# Mutating a nanobody against an IrrE N-terminal-like domain

## The starting design

The starting design was a 115-residue nanobody modelled against an IrrE N-terminal-like domain-containing protein from Cytophagales. Every structure and binding effect described here was predicted by computation, not measured.

Target sequence, possibly one domain of the protein: MFSLFRSKSAAVDTALVDQLIAFVRGTGLEVREAPTPADTFLPGLLIEQGQLVVDRRRLRYPGDILHEAGHLAVVPAAERAGLGSNIAHYRTESEAQGDEIAAQLWSYAAILAIGLPATVVFHSEGYHGHSEWLTGSYASGVYPGLPLLVWMGLTTAESFPQMTRWLRA

Starting nanobody: EVQLVESGGGLVQTGDSLRLSCAASGSVSPLAAYAWFRQAPGKQRELVARVMWDGSTHYADFAKVRFTISRDTAKQTVYLQMSSLRPEDTAVYYCAVRLSINQYWGQGTQVTVSS

The two are predicted to dock like this:
């Protein structure tokens, strides 16, 4: 059935995915390339035992790699190794709301550090859809979530978007 | 604690339409995302569609034309409008909510499409 494989394989930019995975590995997070279940919330992405699992065949939105990496990065290190995508009680609901805001800003800092357009992460069809208020705030130098990243020890108010650490201790 | 209750499943014929609903109890952050998954007999559970807090959507390839996901933030409810149903759409349909790494599942509602 060779013809079916050739006609379907154009969606995901291999070089972009390589670049994003390399960055995430450079932060100290573990990244495995392996098959993922069909029921991951983000196609082709899974958190398993504190590692990011990337399945290129299921991956739709490469920038979601950075958003998921951000969720791992903003969780305390002592808790990180036990994380999996399908366990509802890792974080309180209040903590999870803060984590979401922090991970969004973390992924913004990450895409800038890589030197790619922010639209790679903040696009209308990904896990975190394009939000005019959020991207407009970032573009104007207003960073919702910055006090959280500072409190976590990942940056300073003065240096951001330059990070001093990528992983929360 | 978030709890999810699906409704609207049932037995229908090929070509019929069906609307699934899922209501979340408890307080759900407006930043949360909602999704529908399905599991056919003997198959792995798979994503059908998701909708983000800003209304943006993603659909599995099989759902893009025939299914529409929507949400009502005030009611903390997500819907799946299914049209032109086929026997291969027979599955248990599950609602899910995700905020950060926290993810909650409903108990599922059966959809059966007869030929």
């Amino acid at each position: 059935m060779f013809s079916l494989f050739r006609s379907k394989s154009a969606a995901v930019d291999t070089a972009l995915v390589d670049q994003l995975i390399a960055f995430v590995r450079g932060t100290g997070l573990e990244v495995r390339e392996a098959p993922t279940p069909a029921d991951t919330f983000l196609p082709g992405l899974l958190i398993e035992q504190g590692q990011l699992v990337v399945d290129r065949r299921r991956l739709r939105y490469p920038g979601d790699i950075l958003h998921e990496a951000g969720h791992l990065a903003v969780v305390p290190a002592a808790e990180r190794a036990g994380l999996g995508s399908n366990i509802a009680h890792y974080r309180t609901e209040s903590e999870a709301q803060g984590d979401e805001i922090a991970a969004q800003l973390w992924s913004y800092a990450a895409i800038l550090a890589i030197g790619l357009p922010a639209t790679v992460v903040f696009h209308s069809e990904g896990y975190h859809g394009h939000s005019e208020w959020l991207t407009g705030s970032y573009a104007s130098g207003v960073y919702p979530g910055l006090p959280l990243l500072v409190w976590m020890g990942l940056t300073t108010a003065e240096s951001f978007p330059q990070m001093t650490r990528w992983l929360r201790a | 604690e978030v709890q999810l209750v699906e409704s609207g499943g049932g037995l229908v014929q090929t070509g019929d339409s069906l609307r699934l609903s899922c209501a979340a109890s408890g307080s759900v952050s407006p930043l949360a995302a909602y999704a529908w998954f399905r599991q056919a007999p003997g198959k792995q559970r798979e994503l059908v569609a998701r909708v983000m807090w800003d209304g943006s959507t993603h659909y599995a390839d099989f759902a893009k034309v025939r299914f529409t996901i929507s949400r009502d933030t005030a009611k903390q409810t997500v819907y799946l409008q299914m049209s032109s149903l086929r026997p291969e759409d027979t599955a248990v349909y599950y609602c899910a909510v995700r905020l950060s790494i926290n993810q909650y599942w409903g108990q599922g509602t059966q959809v059966t499409v007869s030929s």

Residues are numbered sequentially along each chain, not by an antibody scheme.

The nanobody gathered A33, A35, F37, R50, R98 and Q103 around the ring of F41, in a target loop. Its R45, D61 and R98 formed salt bridges with target D39, R60 and E68, respectively. CDR1 lay against the target helix carrying Q97 and E100, CDR2 reached target H130 and W133, and the tip of CDR3 rested against target Y90 and R91.

Each mutant was built from and compared with the reference, the best design so far.

## R98V/L99I

Once R98V/L99I was made, the predicted interaction was severely undermined. In CDR3, R98 had lain against target F41 and paired with target E68, while L99 had touched target A96 and Q97. The mutant could not be placed reliably, so its contacts were unknown. Valine lacks arginine's reach and charge, which suggested a lost salt bridge, although isoleucine's branching near the backbone may also have mattered.

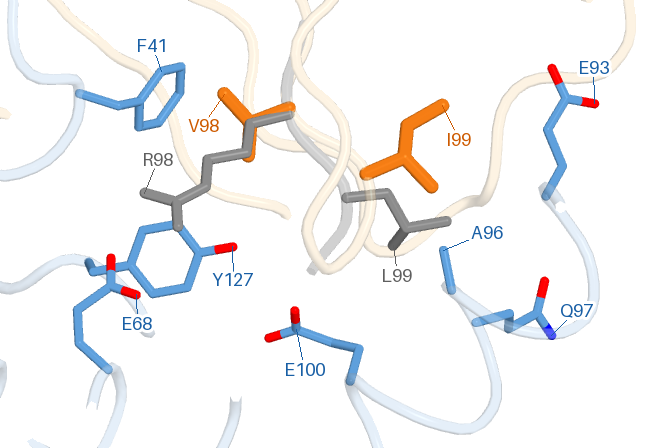
R98V/L99I laid onto the reference pose near target F41, E68, A96 and Q97, with old side chains gray, new ones orange and target residues blue. Throughout, dashed lines are the polar contacts of just the one model drawn; the text follows the consensus of the predictions, so the two can differ.

## S29E/S100I

The computed binding call for S29E/S100I was a large loss. Binder S29 had hydrogen-bonded to target Q97. Binder S100 had touched target A96 and hydrogen-bonded to target H71 and, through its backbone, target E100. No dependable pose emerged. Isoleucine may have crowded a site suited to a small hydroxyl, or glutamate may have been repelled by the acidic helix.

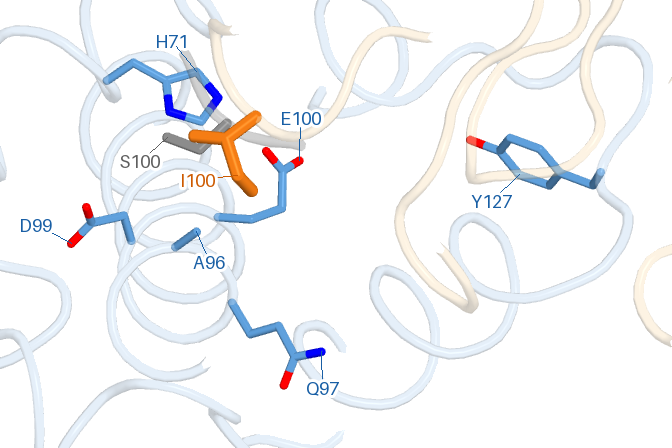
S100I beside target H71, A96 and E100.

## A32L/D54F

When A32L/D54F was introduced, predicted binding improved, and this mutant became the reference. Binder position 32 made no consistent contact before or after. In CDR2, D54 had rested against target G129 and H130, whereas F54 met target Q104 and L134. Neighbouring binder W53 gained a hydrogen bond to target E100. Trading a carboxylate for a ring that could cover a leucine plausibly helped, but an indirect effect of L32 could not be excluded.

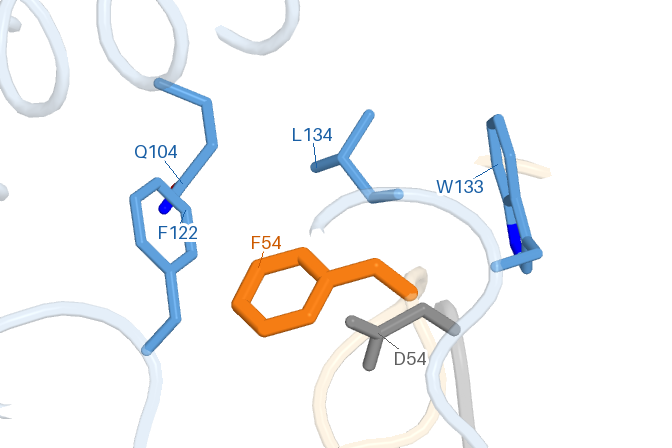
D54F near target Q104, W133 and L134, with the old binder laid onto the new pose.

## R50H/L99N

R50H/L99N registered as a steep regression in predicted binding. In the reference, R50 had hydrogen-bonded to the backbone of target F41, touched target F41 and L42, and paired with target D64. Binder L99 had lain along target E93, A96 and Q97. The mutant's placement was uncertain. Histidine, shorter and mostly neutral, probably could not stand in for arginine, and asparagine offered the helix less nonpolar surface.

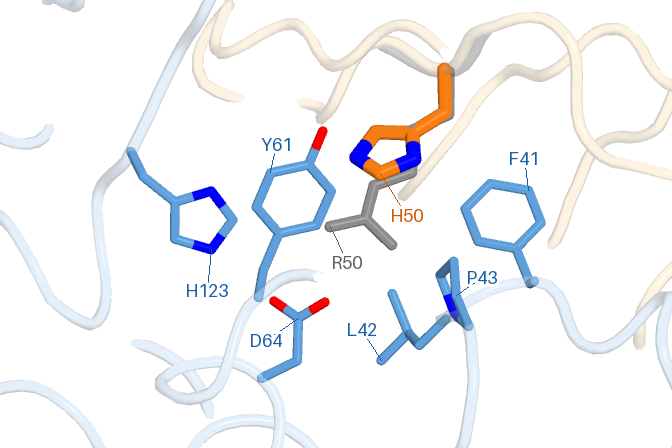
R50H laid onto the reference pose near target F41, L42 and D64.

## H58Y/Q103E

Against the reference, H58Y/Q103E likely won on predicted binding, and both mutations were carried forward. In CDR2, H58 had touched target Y61, while the larger Y58 also covered target P43 and R60. In CDR3, E103 kept glutamine's contact with target F41 and added a hydrogen bond from its backbone to target H89. The salt bridge from binder R50 to target D64 was lost. Aromatic rings sit well against proline and arginine, so tyrosine offered a reasonable explanation, though its share was not isolated.

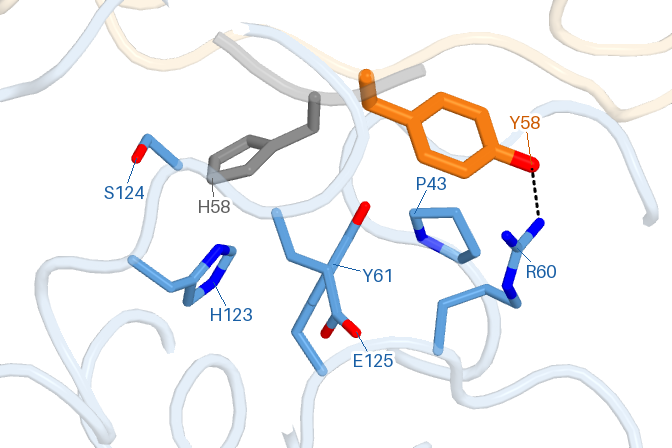
H58Y beside target P43, R60 and Y61.

## R50M/R98Y

With R50M/R98Y in place, the modelled interaction was greatly weakened. Both binder arginines had flanked target F41, with R50 bonding to its backbone and R98 pairing with target E68. No trustworthy arrangement was found for the mutant. Methionine and tyrosine kept bulk but gave up positive charge, suggesting that size alone was insufficient at one or both positions.

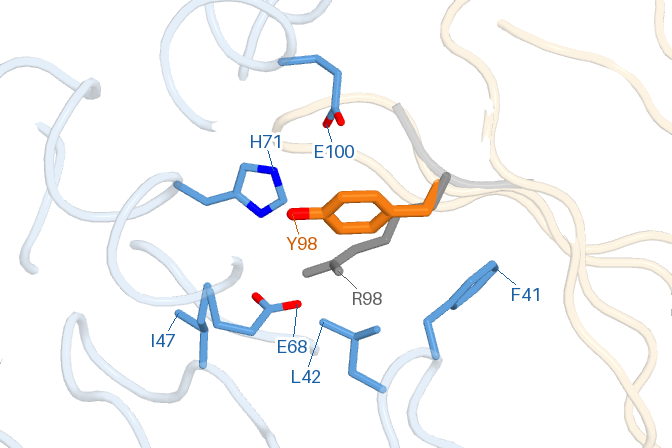
R98Y laid onto the reference pose near target F41, E68 and H71.

## Y58D/E103Q

The predicted binding call for Y58D/E103Q was a loss. Binder D58 formed a salt bridge with target R60 and still touched target Y61, but no longer reached target P43. Restoring binder Q103 kept the contact with target F41 without the backbone bond to target H89. Elsewhere, binder F37 lost target F41, and binder L47 and S56 lost hydrogen bonds to target A38 and H123. The new charge pair apparently did not repay these losses.

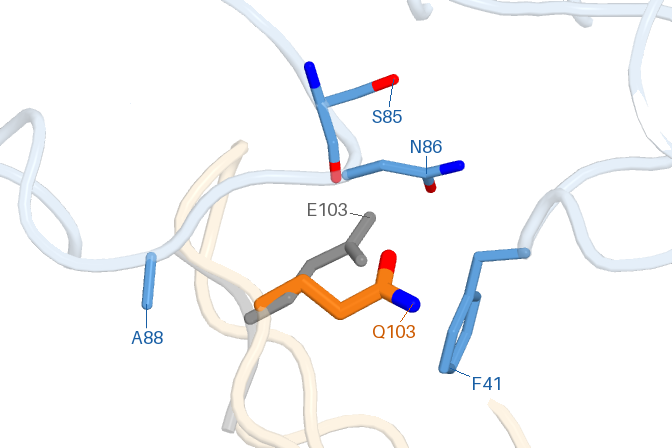
E103Q beside target F41 and A88.

## W53R/E103S

When W53R/E103S entered the reference, predicted binding declined sharply. In CDR2, W53 had hydrogen-bonded to target E100 and spread across target Q104, W133 and L134. R53 made a salt bridge to target E100 and a hydrogen bond to target Q104, but left the two hydrophobic residues. Binder S103 only grazed target A88 and H89, giving up target F41 and the backbone bond.

Binder E1 and F54 gained contacts, while binder S56 lost its bond to target H123. Reduced packing at both mutated positions may have outweighed the new interactions.

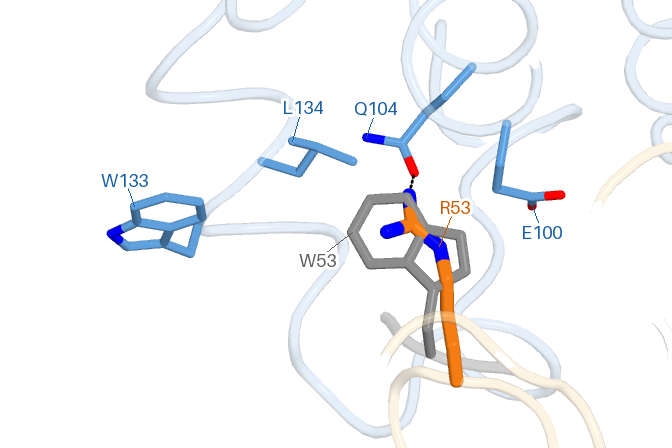
W53R among target E100, Q104, W133 and L134.

## R98N/N102D

R98N/N102D marked a large step back in computed binding. R98 had engaged target F41 and E68, and N102 had touched target H89 and bonded to the backbone of target R91. The mutant's position could not be established. Asparagine could not preserve the salt bridge, and together the mutations made CDR3 more negative, probably a poor match for this acidic region.

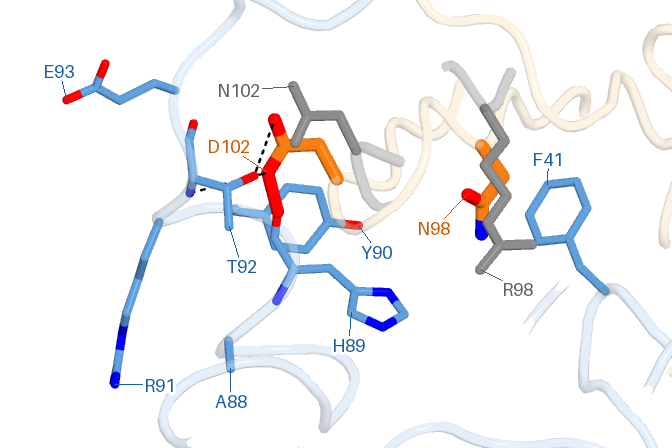
R98N/N102D with target F41, H89, R91 and E93.

## R98K/L99D

Against the reference, R98K/L99D likely lost on predicted binding, by a wide margin. R98's contacts with target F41 and E68, and L99's with target A96 and Q97, gave way to an unresolved pose. Lysine kept the charge but lacked arginine's flat guanidinium group, while aspartate put a charge where leucine had met the helix. Either could have been responsible, so lysine alone was not ruled out.

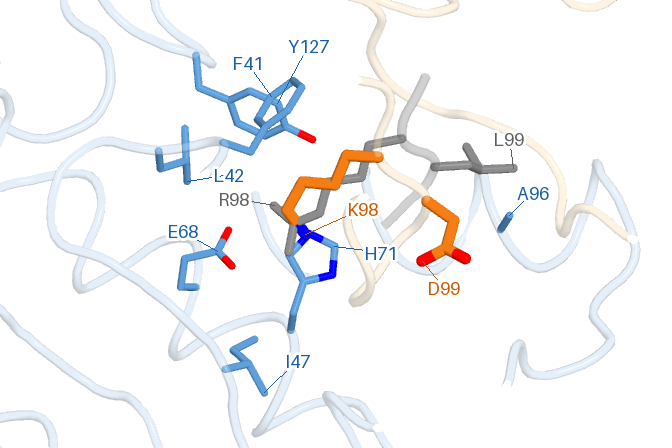
R98K/L99D with target F41, E68 and A96.

## A33W/Y58Q

Once A33W/Y58Q was made, the expected interaction was badly undermined. Binder A33 had just brushed target F41, and Y58 had covered target P43, R60 and Y61. No reliable complex was obtained. Tryptophan may have overfilled the space around target F41, and glutamine removed the ring that had served the neighbouring patch.

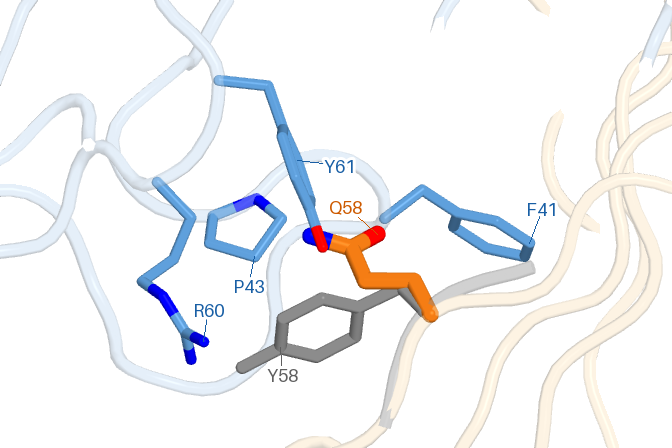
Y58Q laid onto the reference pose near target P43, R60 and Y61.

## S56Y/R98H

The modelled binding call for S56Y/R98H was a heavy loss. Binder S56 had hydrogen-bonded to the backbone of target H123, and R98 had joined target F41 and E68. The mutant had no well-defined placement. Histidine was probably too short and too seldom charged to keep the salt bridge, though tyrosine's bulk may have added to the cost.

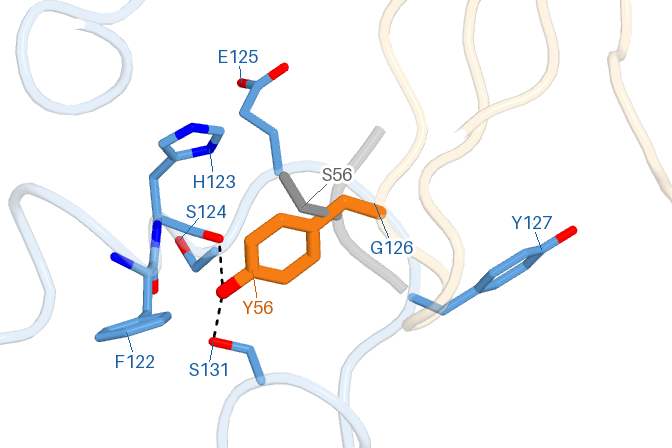
S56Y near target F122, H123 and S131.

## A35M/G55R

When A35M/G55R was introduced, predicted binding declined. Binder M35 touched target F41, as alanine had. G55 had only skimmed target G129 and H130, whereas R55 paired with target D64, touched target H123, and hydrogen-bonded to target H67 and the backbone of target V121. Binder L99, N102 and W105 also gained contacts, while binder F37, R50 and S56 lost interactions with target T40, F41 and H123, respectively.

The contacts did not clearly explain the decline. Crowding by methionine or the loss of glycine's backbone freedom remained possibilities.

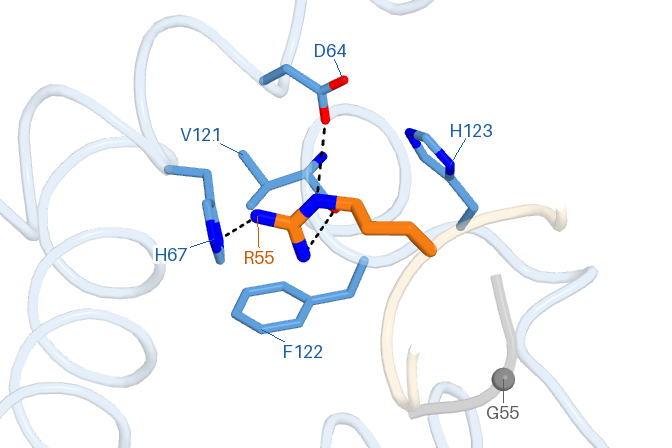
G55R near target D64, H67, V121 and H123, with the old binder laid onto the new pose.

## P30S/Y34W

P30S/Y34W registered as an improvement in predicted binding and became the reference. In CDR1, P30 had made no consistent contact, whereas S30 lay against target Q97 and I101. Y34 had grazed target F41, and W34 had no lasting target contact.

Binder L31 left target Q97, E100 and I101. Meanwhile, binder V2 reached target E93, the backbone of binder S27 bonded to target Q97, and binder L32 met target L42. CDR1 appeared to have resettled, perhaps because removing proline freed its backbone or because tryptophan altered its internal support.

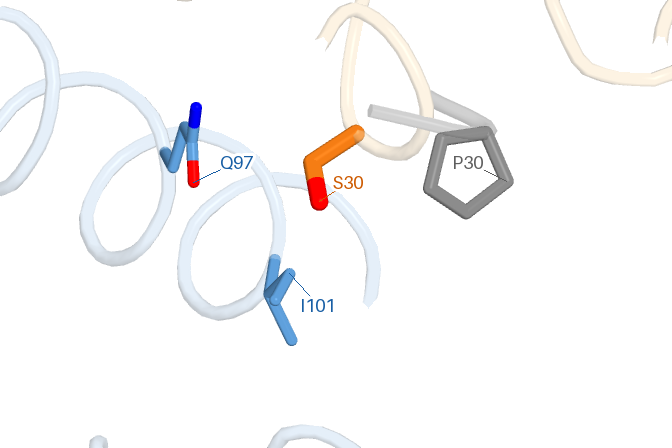
P30S beside target Q97 and I101, with the old binder laid onto the new pose.

## F54M/S56Y

Against the new reference, F54M/S56Y likely lost on predicted binding. By then, F54 lay against target H67, F122 and H123, while M54 met target Q104 and L134 instead. S56 had touched and hydrogen-bonded to target H123, whereas Y56 contacted target F122 and S131 and bonded to the former's backbone. Binder S29 took over interactions with target E93 and Q97 from binder V2 and S27. Both mutated residues had left target H123, suggesting that a ring beside a small polar residue suited that patch better.

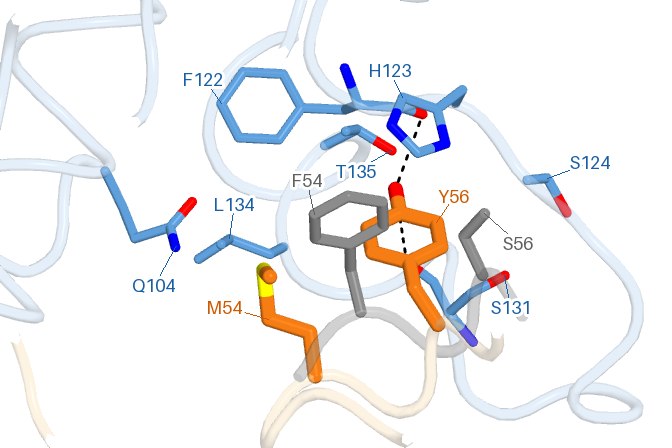
F54M/S56Y among target Q104, F122, H123, S131 and L134.

## The best design

The best design carried P30S/A32L/Y34W/D54F/H58Y/Q103E. It was predicted to bind far better than the start, with a confidently modelled interface.

Final sequence: EVQLVESGGGLVQTGDSLRLSCAASGSVSSLLAWAWFRQAPGKQRELVARVMWFGSTYYADFAKVRFTISRDTAKQTVYLQMSSLRPEDTAVYYCAVRLSINEYWGQGTQVTVSS

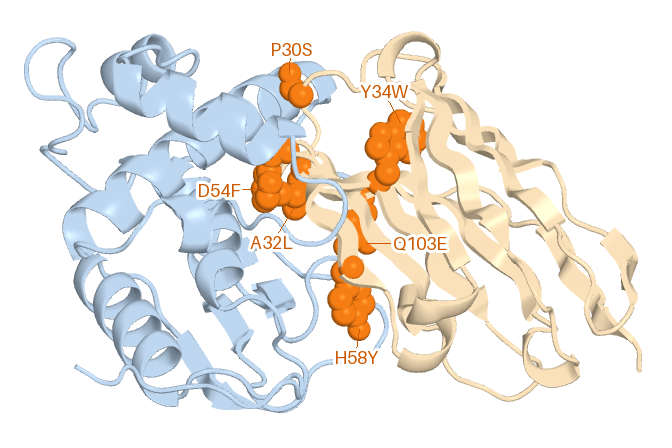
The whole final complex, with the target pale blue, the binder pale orange and the side chains that differ from the start as orange spheres.

## What this target wants from a binder

The predictions favored enclosing target F41 with small binder residues at 35 and 96, an aromatic F37, and the long side chains of R98 and E103. They also favored binder arginines at 45, 50 and 98, which in the final model paired with target D39, D64 and E68. Along the target helix carrying Q97, the preferred design placed a nonpolar L99 and small S30 and S100, while its I101 and N102 held the adjoining loop.

In CDR2, the predictions favored aromatic rings: W53 against target Q104, F122 and L134, F54 against target H67, F122 and H123, and Y58 against target P43, R60 and Y61. Binder G55 and S56 stayed small between them.

The predictions disfavored mutants that replaced binder R50, R98 or L99, added bulk at 33, 35, 55, 56 or 100, or exchanged a CDR2 ring for a charged residue, even when a salt bridge formed. Because mutations always came in pairs, each preference for a single position remained an inference.